Mutating a nanobody against a Spirulina subsalsa peptidoglycan-binding domain

The target was a peptidoglycan-binding domain-containing protein from Spirulina subsalsa: MKGSISATQIKFPILSEPLRLGSEGRFVKVLQLQLESQGFFLGRVDGVFGRNTLAAVRAFQAEFGLSIDGVVGAATWRNLGGEYYGREKVVFPMSIFS

The starting binder was this nanobody, numbered sequentially along its chain: QVQLQESGGGLVQAGGSLRLSCAASGNNSNLRIMGWYRQAPGKERELVASIFSTGAAGYADSVKGRFTISRDNAKNTVYLQMNSLKPEDTAVYYCAAASRSPYGRGRGATSANKYWGQGTQVTVSS

Every structure and every effect on binding described here is a computational prediction, not a measurement.

For the first mutant, R32Y, the computed result was weaker binding than the starting design, which served as the reference. In CDR1, the binder's Arg32 had hydrogen-bonded to the backbone of the target's Gln38 and Gly39, rested against Gly39 and Phe40, and formed a salt bridge with Glu63. With tyrosine there, the complex could not be modelled with confidence, so there were no new contacts to interpret. A neutral ring probably made a poor substitute for a flexible, charged side chain that could tie a target loop and helix together.

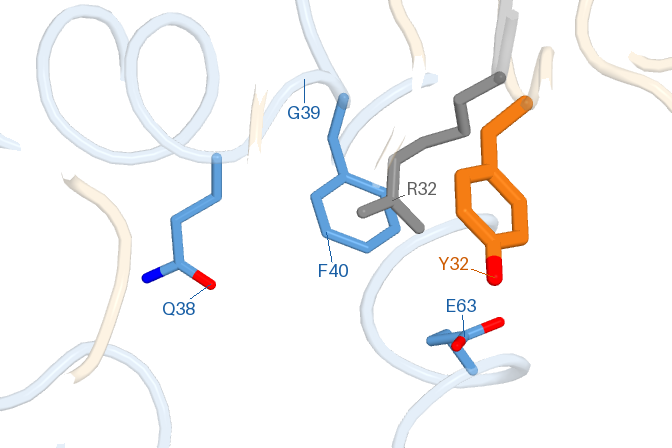
R32Y beside the target's Gln38, Gly39, Phe40 and Glu63, with the old side chain in gray, the new one in orange and target residues in blue. Each close-up shows one of several predicted models, with close polar atoms joined by dashes; a bond that most other predictions lack is treated as absent in the text.

Against the reference, G106S was predicted to be about equivalent. The binder's Gly106, in CDR3, had only brushed the target's Gln34, Gln38, Leu80 and Gly81. The mutant settled into a shifted pose, with the serine grazing the target's Thr8 instead. One marginal contact seemed to be as good as another, and the mutation was not kept.

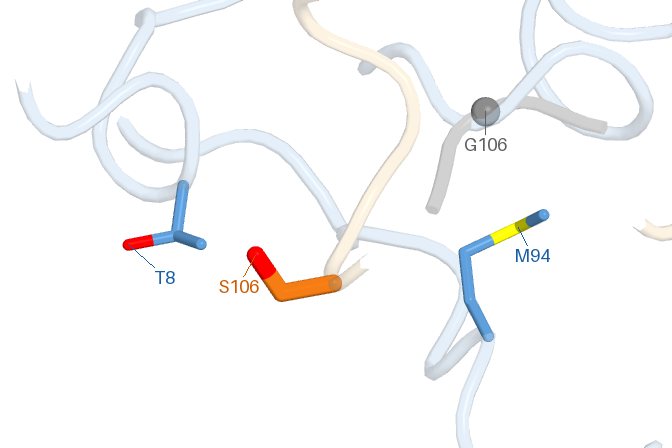
G106S with the target's Thr8 and Met94, the old binder overlaid on the new pose.

S99T pushed predicted binding neither up nor down. Serine and threonine at this CDR3 position both made only glancing contact with the target's Gln38 and Gly39. Threonine keeps the hydroxyl and adds a methyl group, which apparently found nothing useful to do. Ser99 stayed.

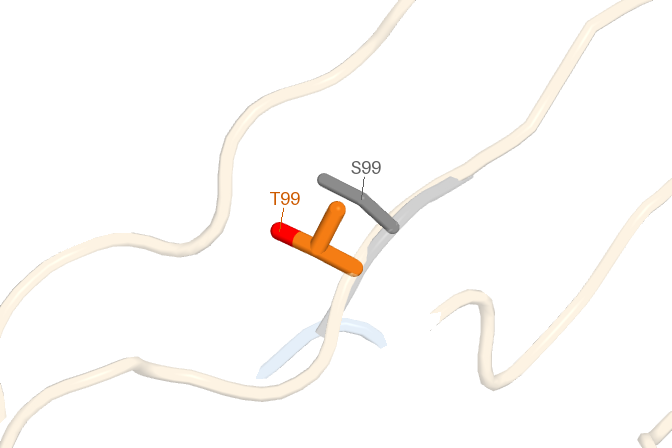
S99T, with no target residue near enough to be drawn.

When A109K was introduced, modelled binding held roughly steady. Neither alanine nor lysine at this CDR3 position kept a consistent contact with the target, so the new charge had no partner there. Elsewhere, the binder's Asp61 lost its salt bridge to the target's Arg51, at no evident cost. The reference was unchanged.

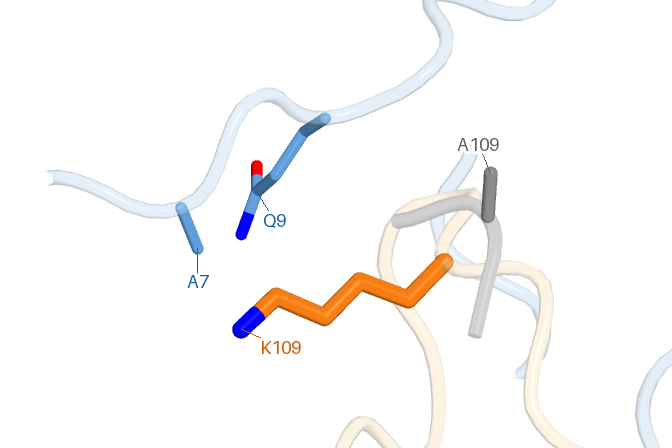
A109K with the target's Ala7 and Gln9, the old binder overlaid on the new pose.

Swapping in S101P gave a predicted stronger binder. In CDR3, the proline lay against the target's Gln38, at the end of a helix, just as the serine had. The one added contact was in the framework, where the binder's Leu47 reached the target's Gly43. Proline's ring restricts the backbone, so it may have held CDR3 in a shape that seated the whole nanobody better. This mutant became the reference.

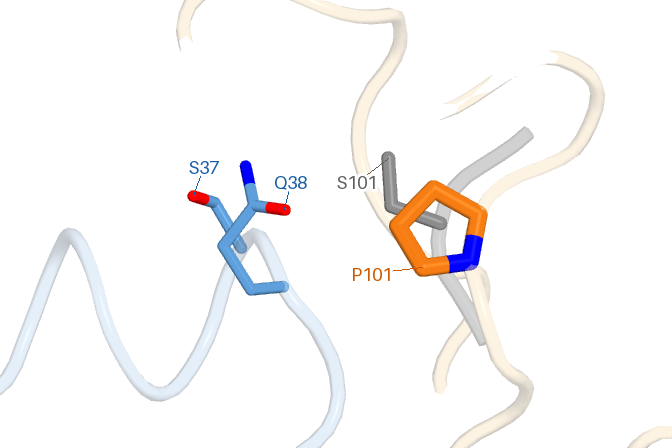
S101P next to the target's Ser37 and Gln38.

On the prediction for F52S, binding was little different. The binder's Phe52, in CDR2, had covered a nonpolar patch formed by the target's Phe40, Ala55 and Ala59, whereas the serine only just reached Ala59. The binder's Leu47 also came away from the target's Gly43 and Asn52, and its Ala96 from the target's Leu42. The contacts did not explain why so much lost packing cost so little. The reference kept its phenylalanine.

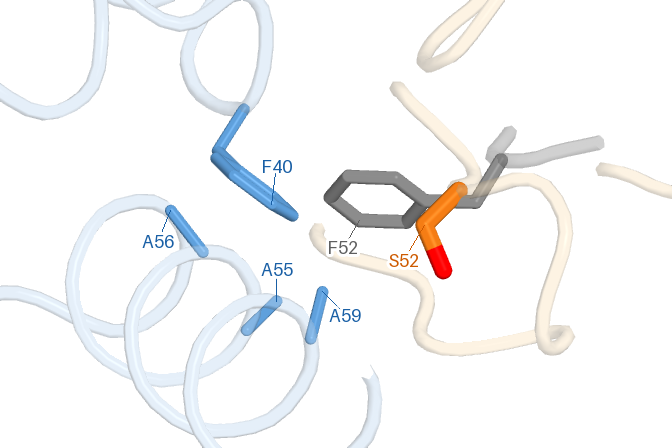
F52S facing the target's Phe40, Ala55, Ala56 and Ala59.

The calculation for P101T gave weaker binding. Where the binder's proline had sat firmly against the target's Gln38, threonine merely skimmed Ser37 and Gln38. The binder's Leu47 lost its contacts with the target's Gly43 and Asn52, and its Ala96 lost Leu42. With both serine and threonine trailing proline, the likely lesson was that this position benefited more from a constrained backbone than from a hydroxyl. Pro101 stayed.

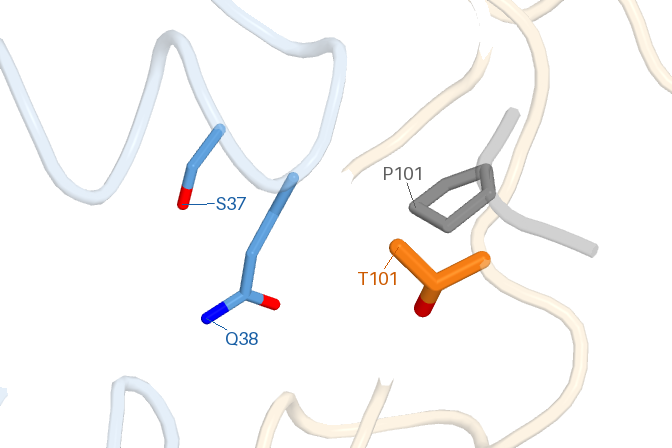
P101T next to the target's Ser37 and Gln38.

Compared with the reference, G58D was predicted to bind more strongly. The binder's Gly58, in CDR2, had no side chain and no lasting contact with the target. Aspartate reached the target's Arg51, on a helix, lying against it and forming a salt bridge. Pairing that positive charge with a carboxylate plausibly outweighed the loss of the contact between the binder's Leu47 and the target's Gly43. The reference now carried S101P+G58D.

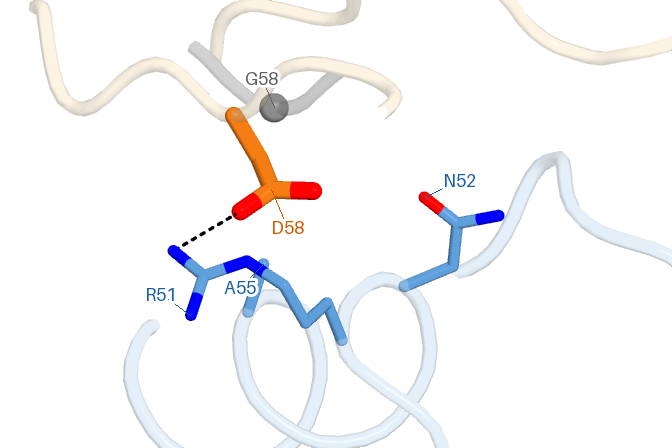
G58D with the target's Arg51, Asn52 and Ala55.

A97V pushed predicted binding downward. Both alanine and valine at this position, near the base of CDR3, made only faint contact with the target's Leu42, so the contacts offered no explanation. A branched side chain may have fitted less comfortably within the nanobody itself. Ala97 was retained.

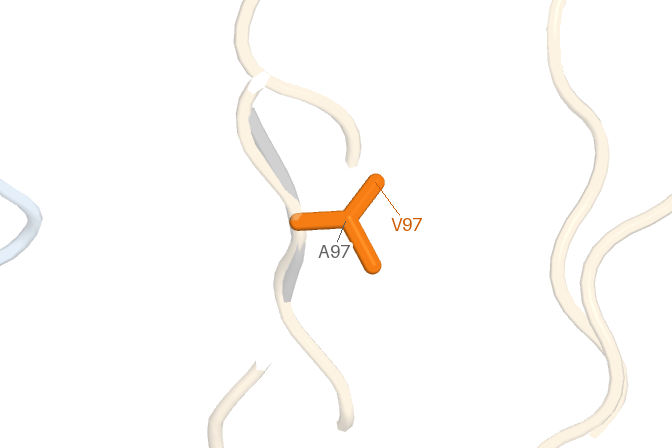
A97V, with the old binder overlaid on the new pose and no target residue near enough to be drawn.

When R32H was introduced into the reference, predicted binding declined sharply. Histidine still lay against the target's Phe40, but the arginine's hydrogen bond to the Gln38 backbone, its contact with Gly39 and its salt bridge to Glu63 were all gone. Two gains elsewhere did not compensate: the binder's Asp61 paired with the target's Arg51, and its Arg100 leaned on Phe40. Histidine is shorter than arginine and mostly uncharged at neutral pH. Together with the tyrosine result, this suggested that the site needed reach and positive charge, and Arg32 stayed.

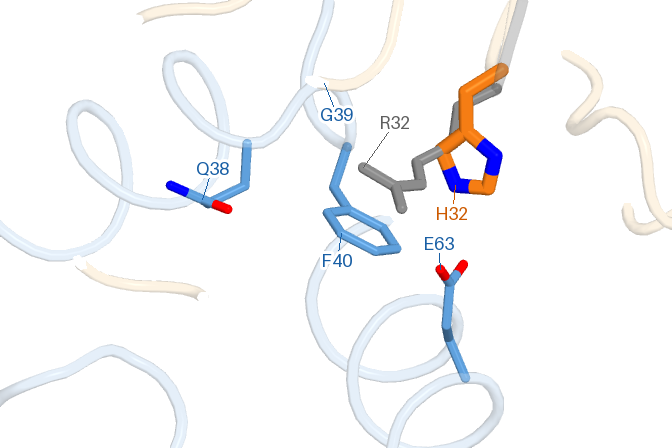
R32H beside the target's Gln38, Gly39, Phe40 and Glu63.

Swapping in R100S left the nanobody a weaker binder in the prediction. In the reference, this CDR3 arginine had formed a second salt bridge to the target's Glu63, alongside the one from the binder's Arg32. Serine, short and neutral, managed only a light touch on the target's Gln38. The lost charge pair was the likeliest cause, and the mutation was dropped.

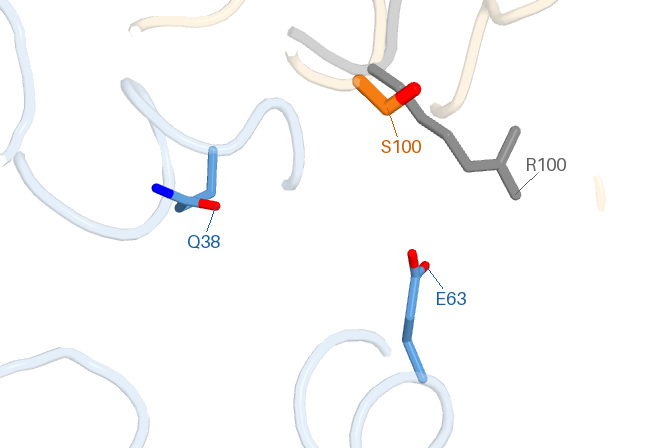
R100S with the target's Gln38 and Glu63.

On the prediction for S99L, binding was weaker. Despite its size, leucine made no more than the serine's glancing contact with the target's Gln38 and Gly39. Elsewhere, the binder's Lys114 gained a contact with the target's Leu42, while its Arg32 slipped off Gly39. Since threonine had been tolerated here, the larger, nonpolar leucine may have disturbed CDR3 without finding a pocket to fill. Ser99 stayed again.

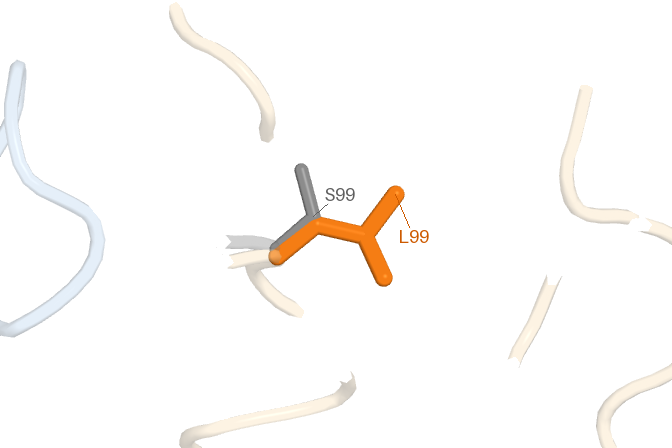
S99L, with no target residue near enough to be drawn.

For F52S, now made in the S101P+G58D reference, the computed result was far tighter binding. The serine gave up the phenylalanine's contacts with the target's Phe40 and Ala55 but sat against Ala59, and the nanobody shifted its pose. In the framework, the binder's Tyr37 traded a hydrogen bond to the backbone of the target's Leu42 for one to the target's Asn52. The binder's Leu47 now lay against the target's Arg51 and hydrogen-bonded to it through its own backbone. The binder's Arg32 lost its contact with the target's Gly39, and its Glu44 lost a salt bridge to the target's Arg44.

The same mutation had made little difference earlier, and the only sequence difference between the two backgrounds was the binder's Asp58. A reasonable inference was that removing the bulky ring let the nanobody settle differently on the Arg51 helix, which paid off once an aspartate was there to anchor it. S101P+G58D+F52S became the reference.

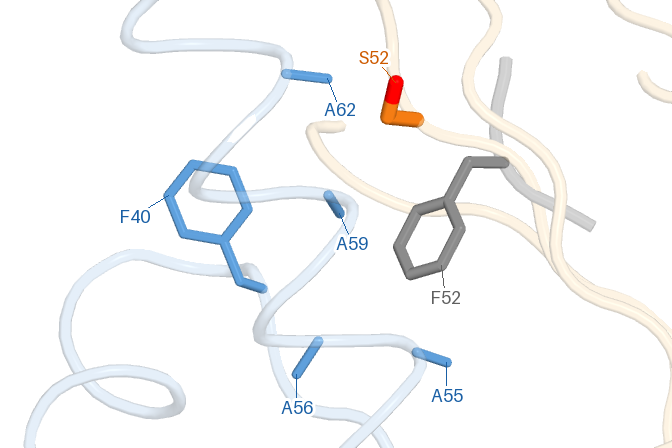
F52S facing the target's Phe40, Ala55, Ala56, Ala59 and Ala62.

Set against this new reference, A109K was predicted to be roughly equivalent. The binder's Ala109 had been just within reach of the target's Leu33, and the lysine kept no consistent contact. As before, the position seemed too peripheral for a charge to matter, and alanine stayed.

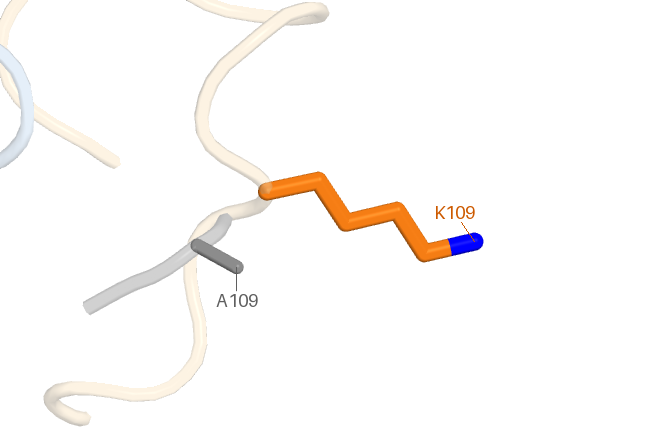
A109K, with the old binder overlaid on the new pose and no target residue near enough to be drawn.

A56I left predicted binding about where it was. In CDR2, the binder's Ala56 had only grazed the target's Arg58 and Ala62, while isoleucine fitted against both and reached Ile68 too. The binder's Arg32 regained the target's Gly39, and its Asp61 paired with the target's Arg51, though its Lys64 also came close to that like charge. Meanwhile, three hydrogen bonds disappeared: those from the backbones of the binder's Leu47 and Tyr59 to the target's Arg51, and that from its Ser53 to Glu63. The extra packing seemed to be offset by these polar losses, and the mutation was not kept.

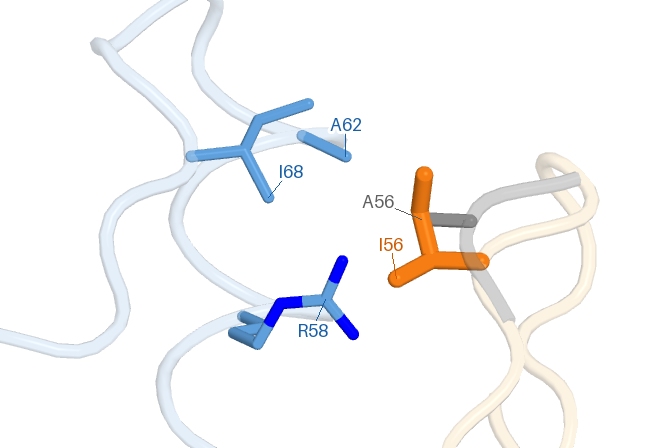
A56I with the target's Arg58, Ala62 and Ile68.

When T54S was introduced, computed binding held about steady. Threonine and serine at this CDR2 position both sat at the fringe of the target's Ala62 and Glu63, so the missing methyl group had evidently contributed little. The reference stood.

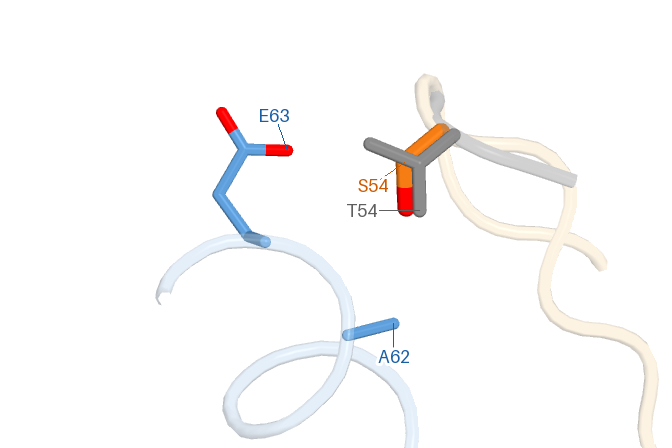
T54S near the target's Ala62 and Glu63.

The best design overall was S101P+G58D+F52S, with a confidently modelled interface and far better predicted binding than the start: QVQLQESGGGLVQAGGSLRLSCAASGNNSNLRIMGWYRQAPGKERELVASISSTGAADYADSVKGRFTISRDNAKNTVYLQMNSLKPEDTAVYYCAAASRPPYGRGRGATSANKYWGQGTQVTVSS

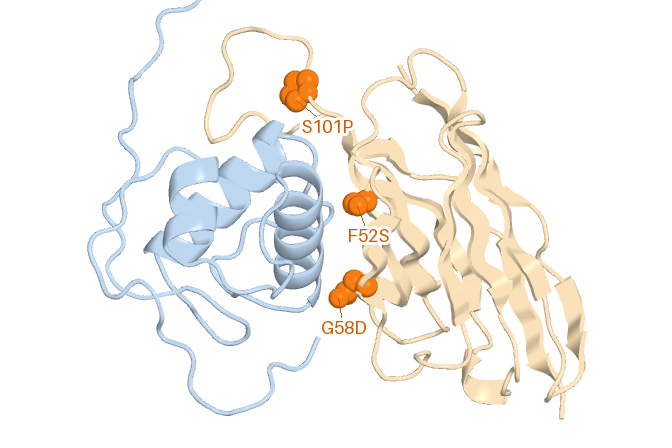
The whole final complex, with the target in pale blue, the binder in pale orange and the side chains that differ from the start as orange spheres.

For this target, the predictions favored a binder that matched the charges along the helix running from Arg51 to Glu63. At one end, the binder's Asp58 bridged the target's Arg51 and Arg58, supported by backbone hydrogen bonds from the binder's Leu47 and Tyr59 to Arg51 and by a hydrogen bond from its Tyr37 to the target's Asn52. At the other, the target's Glu63 took a salt bridge from the binder's Arg32 and a hydrogen bond from its Ser53. In between, a small serine at binder position 52 was much preferred to phenylalanine, but only with Asp58 present.

The neighboring target loop called for nonpolar contact, with the binder's Ile33, Tyr37, Ala96 and Ala98 together covering Gly39, Phe40 and Leu42, though of these binder positions none was varied. On the helix before that loop, the binder's Lys114 paired with the target's Glu36, and proline was the favored residue at binder position 101, against the target's Ser37.

The predictions argued against replacing the binder's Arg32 with a ring, and against adding bulk with valine at 97 or leucine at 99. They also disfavored trimming the binder's Arg100 to serine, although that was tested only before the pose shifted. The substitutions tried at binder positions 54, 56, 106 and 109 brought no clear predicted gain, even when they added contacts.